Client: The target is a TetR/AcrR family transcriptional regulator from Kibdelosporangium, possibly just one domain.

Its sequence: MAQEFQRARRPEQKQQRYDAILSAARALAERDSVRDTSLADIAAEVGMHKSALLKYFTTRDEIYLKLAAEDYMSLAVEIREALAKAESIGDVAAVFSRTLAARPLLCDLIAHVPLNLERTVPLEAVREYKLAIMPGLYELAEDIRGVLPSMTDEALLDLITMVTAVAASLHQLGNPPETLARLYREMPELGHTWMDFEPTLRRIIETFLRGQQAR

My starting minibinder: SDKRELMIELFKALWDDDDDVDEDEVLELVKKLNPSELFFVAHFFGNTGRGSKVARIIEKLLQ

Computed backbone of the complex, before any changes:
């Protein structure tokens, strides 16, 4: 009885520790960026020794891959809800640009995910990531087709790929490293400070979608 | 939904090493999915180095 009760609670306690690690990693990356956050920083934030944290995650990048999956799932839910009211290319573009603009951490993570998937993250973590996001992205693509019935499977995948790449690039351009940021302050004519994330992303998506309709 | 679960099952069945893929299991799952669902599952193998073999298996089964 007591042993069975204690065994039944161990998975819940491990899950609570996982959630605390993810929450700490999120807070640090939002404050300091993904690039500037170390595994030791996360361990300190959650109040764990680094060695104890390694029992949960092999690398820092595995933690951020989990955060990326969470944010993709949250993004997909919000976009699908908004698409229920969408009737036009403009509506689709506005939903995507607005929703991604509200998720700067996801945009930061998107820039790092391909490199990290190839170098530092165990293959099983890649499998779990793909399993976590694949069904939601398919359902999102079908909701877009519900608004824009002429979209082919290839065009929907191109849209998702393009939005992902552009959002990551616009985020990086708006958040330059300090050495480059100082250069732009000293020589404003070299900067790209006029590239507002949301209006620029909206315009690019709208142009892509209008091009698909013209074909 | 049933389609979500079938897509997950197909992805898992295809994830094994190429020599360990159970083609009969894959065929039964492929029969239950439409071309768009199959296209999407195959797309998610594109960066694994296994994408061409997965696409070949699906194309064989759709003949």
């Amino acid at each position: 009885m007591a042993q069975e009760f204690q065994r039944a609670r161990r998975p819940e306690q491990k899950q609570q520790r996982y959630d605390a690690i993810l929450s700490a990693a999120r807070a640090l990356a939002e404050r300091d960026s993904v690039r500037d956050t170390s595994l030791a920083d996360i361990a300190a934030e959650v109040g764990m020794h680094k060695s104890a944290l390694l029992k949960y995650f092999t690398t820092r990048d595995e933690i951020y891959l989990k955060l990326a999956a969470e944010d993709y799932m949250s993004l997909a839910v919000e976009i699908r809800e908004a698409l229920a009211k969408a009737e036009s290319i403009g509506d689709v573009a506005a939903v995507f640009s607005r929703t991604l603009a509200a998720r700067p951490l996801l945009c930061d993570l998107i820039a790092h995910v391909p490199l990290n998937l190839e170098r530092t993250v165990p293959l099983e973590a890649v499998r779990e990531y793909k399993l976590a996001i694949m069904p939601g992205l398919y359902e999102l693509a079908e909701d877009i087709r519900g608004v824009l019935p002429s979209m082919t499977d290839e065009a929907l995948l191109d849209l998702i790929t393009m939005v992902t790449a552009v959002a990551a690039s616009l985020h990086q351009l708006g958040n330059p490293p300090e050495t480059l940021a100082r250069l732009y302050r000293e020589m404003p004519e070299l900067g790209h400070t006029w590239m507002d994330f949301e209006p620029t992303l909206r315009r690019i998506i709208e142009t892509f979608l209008r091009g698909q309709q013209a074909r | 939904s049933d389609k979500r679960e079938l897509m997950i099952e197909l992805f898992k069945a295809l994830w094994d090493d190429d020599d360990d893929v159970d083609e009969d299991e894959v065929l039964e799952l492929v029969k239950k999915l439409n071309p768009s669902e199959l296209f999407f599952v195959a797309h998610f193998f594109g960066n694994t180095g296994r994408g061409s073999k997965v696409a070949r298996i699906i194309e064989k089964l759709l003949q």

Where is the site?

Consultant: On target helices spanning L117 to I160, where hydrophobic residues such as L131, M134 and L157 mix with charged ones such as K130 and D153. All structures and binding outcomes here are computed, not measured.

Client: In the binder, F to W at position 40 plus G to W at position 49 would impair recognition of the target. True?

Consultant: Not true; predicted recognition stays steady. On helix 3, W40 keeps the phenylalanine's contacts with target L137, Y138, A141 and L157, adds L156 and I160, and hydrogen-bonds to D153. Loop residue W49 finds no lasting partner. The extra contacts bring no clear gain, so the starting design remains the current lead.

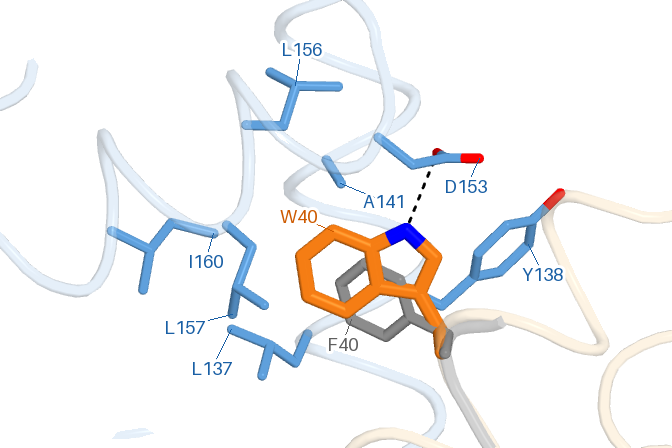
F to W at position 40 near target Y138, D153 and I160, with the old side chain gray, the new orange and target residues blue. The close-ups each come from a single predicted structure, whose polar contacts are dashed; the text follows the consensus of the predictions, so the two can differ.

Client: Would I regret ordering K to M at position 12, N to D at 34 and F to N at 40?

Consultant: Probably; predicted binding gets far worse, with no reliable placement on the target. Small, polar asparagine likely cannot replace F40 against the target's hydrophobic patch around L137, though the other changes may contribute.

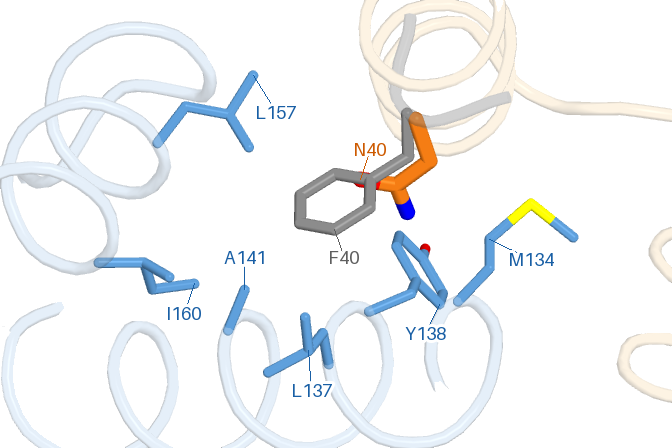
F to N at position 40, overlaid on the earlier pose, near target L137, Y138 and L157.

Client: Is F to W at position 40 with F to L at 44 harmful or helpful to the complex?

Consultant: Neither; it is modelled as roughly neutral. W40 again reaches further. Along the same helix, L44 keeps target M134 and a backbone hydrogen bond to K130 but leaves I133 and L137, so gains and losses may cancel.

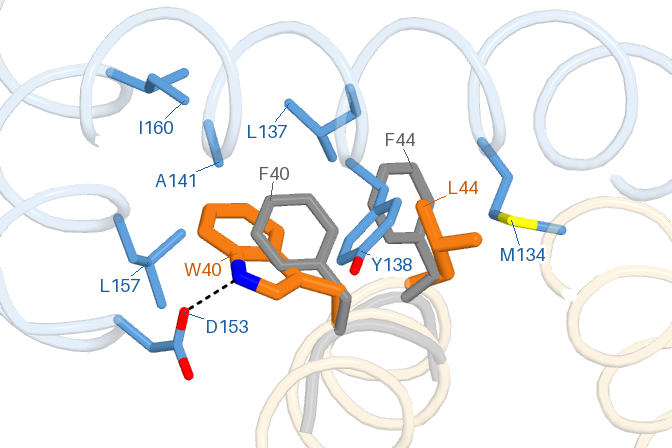
F to W at position 40 and F to L at 44, near target M134, L137 and D153.

Client: For F to A at position 11 with D to V at 16, which way does binding move?

Consultant: Downward in the prediction. F11, on helix 1, lies against target K130, L131 and M134; alanine only grazes the latter two. Loop position 16 makes no stable contact either way, so the missing ring is the likelier cause.

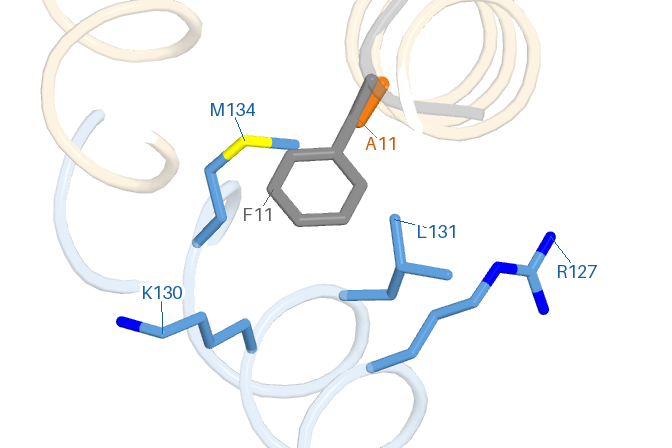
F to A at position 11, near target K130, L131 and M134.

Client: F to Y at both positions 39 and 44 would impair recognition. True?

Consultant: True, as predicted. Y39 still meets target D153, E154 and L157, and Y44 keeps its neighbors, now hydrogen-bonding to the K130 backbone. Binder V41 loses target M134. Burying hydroxyls may be costly, but the contacts explain little.

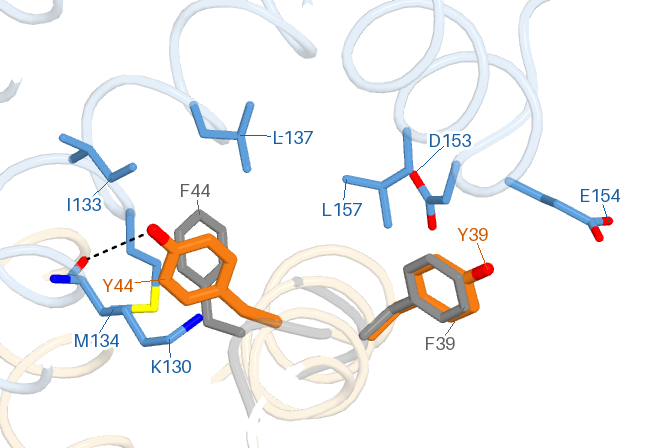
F to Y at positions 39 and 44, near target K130, M134 and L157.

Client: Would I regret S to T at position 36 with F to I at 44?

Consultant: Probably; modelled binding gets worse. T36 preserves the hydrogen bond to target D153, while I44 loses I133. Both new side chains branch near the backbone, which may suit helix 3 poorly.

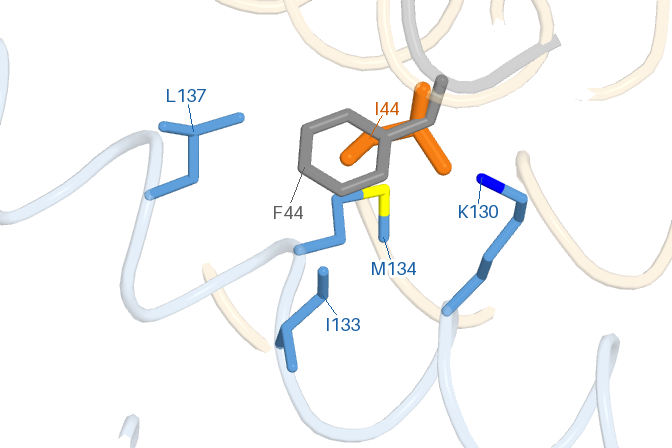
F to I at position 44, near target I133, M134 and L137.

Client: Is D to H at position 16 with F to A at 44 harmful or helpful?

Consultant: Helpful, by prediction, and this becomes the current lead. A44 retains only target M134 and the backbone bond to K130. Binder M7 gains M134, and F40 shifts from L157 to D153. Less bulk may let the binder settle better, though H16, without lasting target contact, also removes a negative charge.

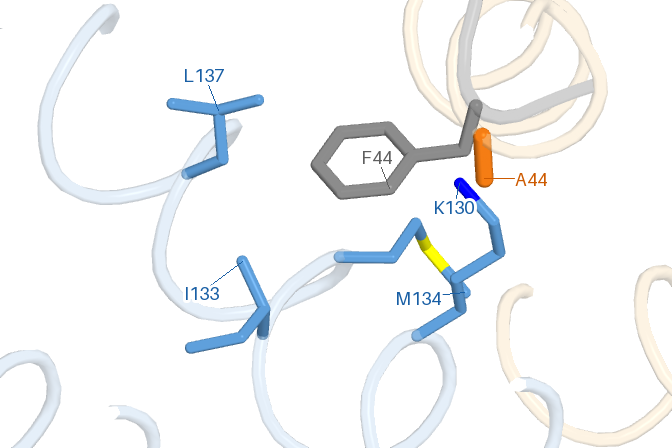
F to A at position 44, near target K130 and M134.

Client: Which way does binding go with F to A at position 11 and W to M at 15?

Consultant: Sharply downward in the model. A11 hardly reaches the target, and loop residue M15 keeps target R127 but trades L123 for L131. Binder A44 loses both its contacts. Removing two aromatic rings probably leaves this end poorly anchored.

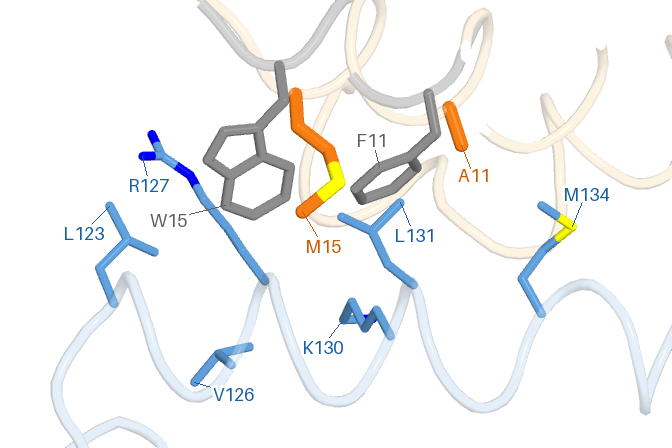
F to A at position 11 and W to M at 15, near target L123, R127 and L131.

Client: E to Q at position 37, F to W at 40 and G to W at 49 would impair recognition. True?

Consultant: Not true; predicted recognition improves, making this the current lead. Q37 adds a hydrogen bond to target Y138, W40 spans the hydrophobic patch and bonds to D153, and W49 now rests on L123. Both tryptophans together were neutral earlier, so Q37 or the H16 and A44 background may make the difference.

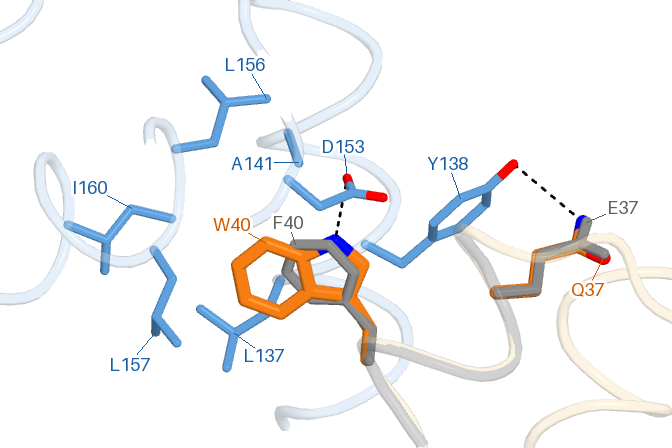
E to Q at position 37 and F to W at 40, near target Y138, D153 and I160.

Client: Would I regret W to M at position 15 with T to L at 48?

Consultant: Probably; expect far worse binding. M15 leaves target L123 and only brushes R127. Loop residue L48 gains target V126 and K130, but binder N47 and Q37 lose their hydrogen bonds to K130 and Y138. The new packing apparently cannot compensate.

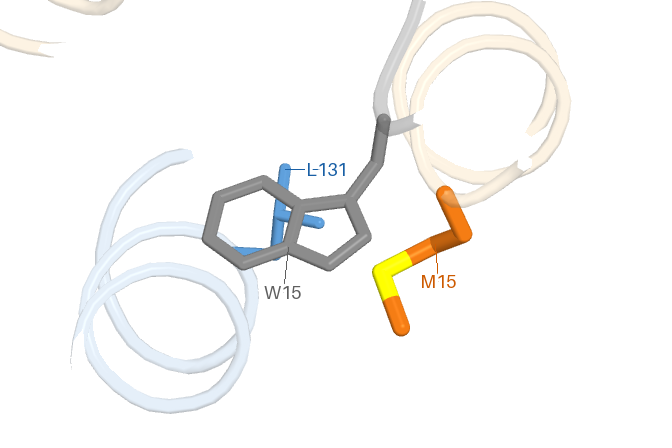
W to M at position 15, with the old binder overlaid on the new pose, near target L131.

Client: Are I to T at position 8, K to L at 12 and W to Y at 40 harmful or helpful together?

Consultant: Neither; computed binding is about level, so the current lead stays. On helix 1, T8 loses target P135, but both it and L12 retain L131. Y40 gives up L156, L157 and I160 yet still bonds to D153, suggesting another aromatic hydrogen-bond donor can serve.

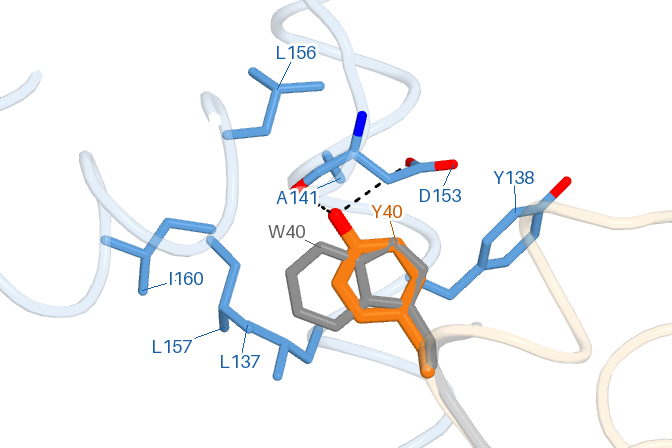
W to Y at position 40, near target Y138, D153 and L157.

Client: What direction for R to Y at position 4, W to M at 15 and L to A at 61?

Consultant: Steeply downward, as modelled. On helix 1, Y4 swaps a salt bridge with target E139 for a hydrogen bond and packing. M15 loses target L123, and the bonds from binder Q37 and N47 disappear. Position 61, on helix 4, has no lasting target contact, so any effect is probably indirect.

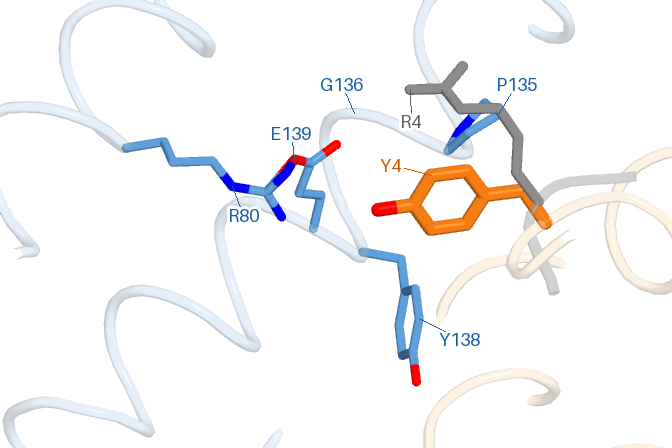
R to Y at position 4, near target P135, Y138 and E139.

Client: R to Y at position 4, I to V at 8 and T to L at 48 would impair recognition. True?

Consultant: True; predicted recognition suffers badly. Neutral Y4 cannot form the salt bridge to target E139, and shorter V8 only skims L131 and P135. L48 reaches target V126 and K130, but binder Q37 and N47 again lose their bonds. No single cause stands out.

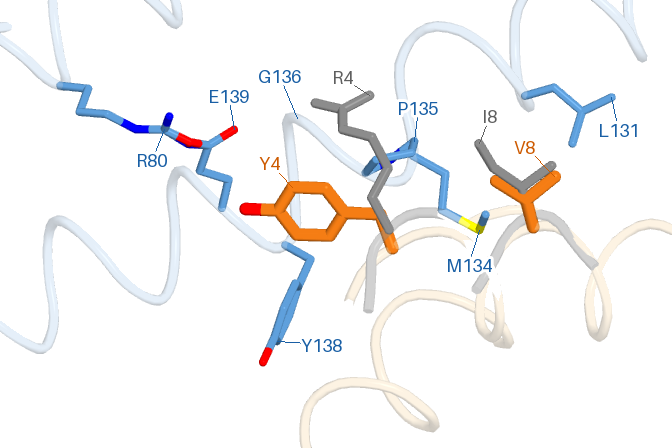
R to Y at position 4 and I to V at 8, near target L131, P135 and E139.

Client: Would I regret F to A at position 11 with T to L at 48?

Consultant: Probably; predicted binding falls a long way. A11 gives up the ring's packing around target M134, and L48 finds no stable partner. Binder A44 and N47 both lose their bonds to target K130, suggesting this region loosens.

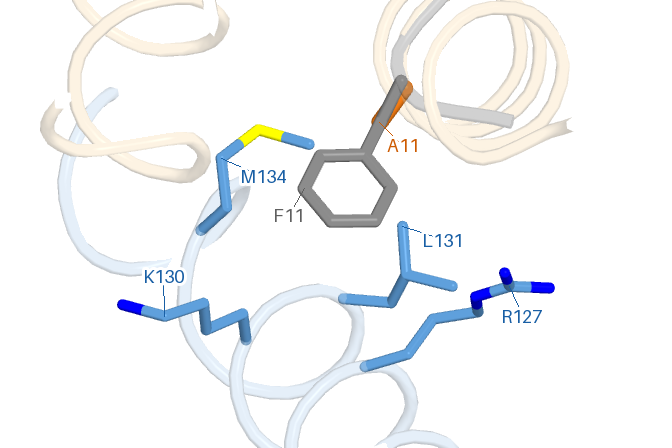
F to A at position 11, near target K130, L131 and M134.

Client: Is F to W at position 11 with S to P at 36 and N to D at 47 harmful or helpful?

Consultant: Very harmful, in the prediction. W11 keeps target L131 and M134 but loses K130. Proline lacks serine's hydroxyl for bonding to target D153. In the loop, D47 loses asparagine's bonds to target E118 and K130, perhaps repelled by the glutamate.

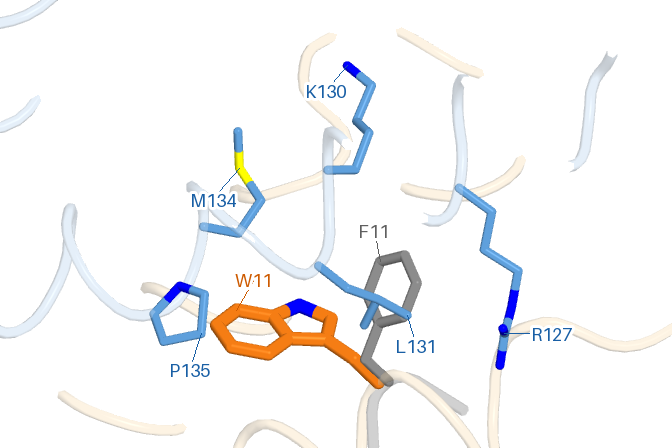
F to W at position 11, near target K130, L131 and M134.

Client: Which way for M to D at position 7, K to R at 12 and F to R at 39?

Consultant: Far downward; no dependable complex is predicted. M7, on helix 1, covers target M134 and Y138, and F39 covers L157. Charges there probably suit those surfaces poorly. R12, replacing a lysine against target L131, is chemically milder.

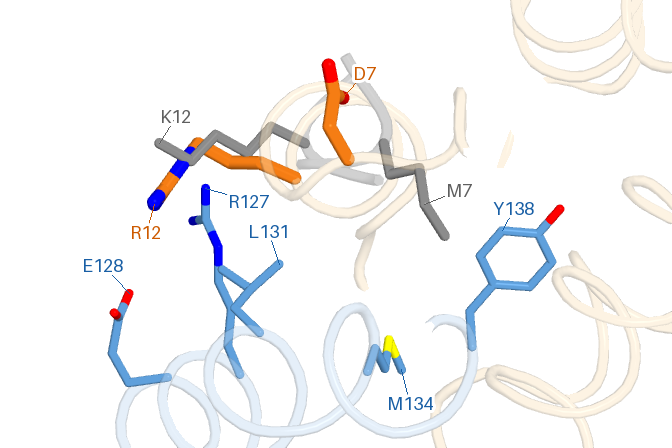
M to D at position 7 and K to R at 12, near target L131, M134 and Y138.

Client: A to N at position 44 with N to F at 47 would impair recognition. True?

Consultant: True, and severely, by prediction. N44 adds a hydrogen bond to the target's K130 backbone, but F47 loses the bonds to E118 and K130. That loss may dominate, though polar N44 beside target M134 could also hurt.

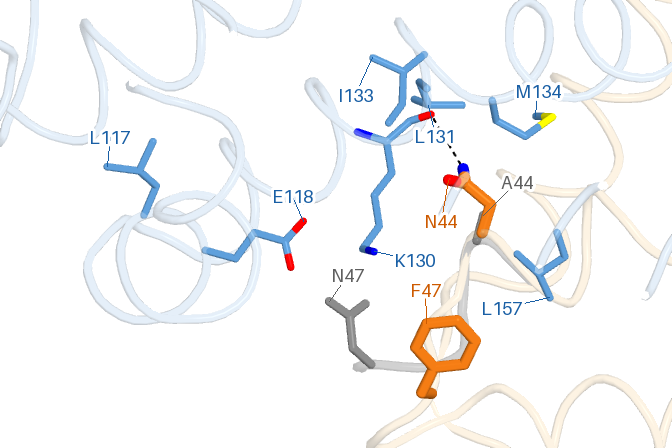
A to N at position 44 and N to F at 47, near target E118, K130 and M134.

Client: Which design is best overall?

Consultant: The current lead, carrying H16, Q37, W40, A44 and W49. It is predicted to bind far better than the start, with a confidently modelled interface.

Its sequence: SDKRELMIELFKALWHDDDDVDEDEVLELVKKLNPSQLFWVAHAFGNTWRGSKVARIIEKLLQ

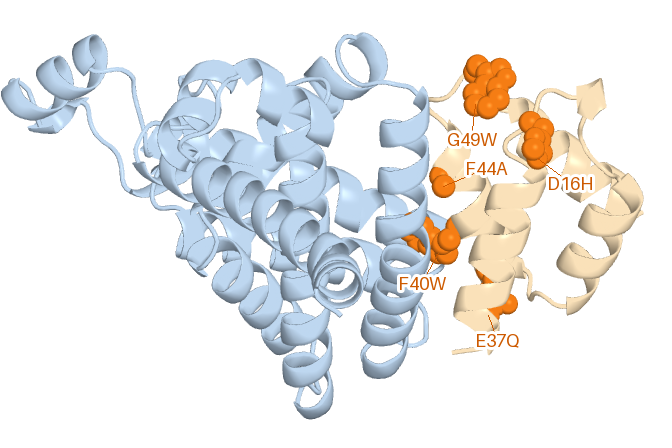
The whole final complex, target pale blue and binder pale orange, with changed side chains as orange spheres.

Client: So what does this target want?

Consultant: The predictions favor aromatic anchors: binder F11 on target L131 and M134, W15 on L123 and R127, F39 on L157, and W40, or possibly tyrosine, around L137 and Y138. Binder M7, I8 and W49 add hydrophobic cover, and alanine suffices at 44.

Around these, they favor polar partners: binder R4 for target E139, S36 for D153, Q37 for Y138, and N47 for E118 and K130. They disfavor shrinking 11 or 15, charges at 7 or 39, asparagine at 40, leucine at 48, and replacing R4 or N47. Because the changes come in groups, each position's role remains an inference.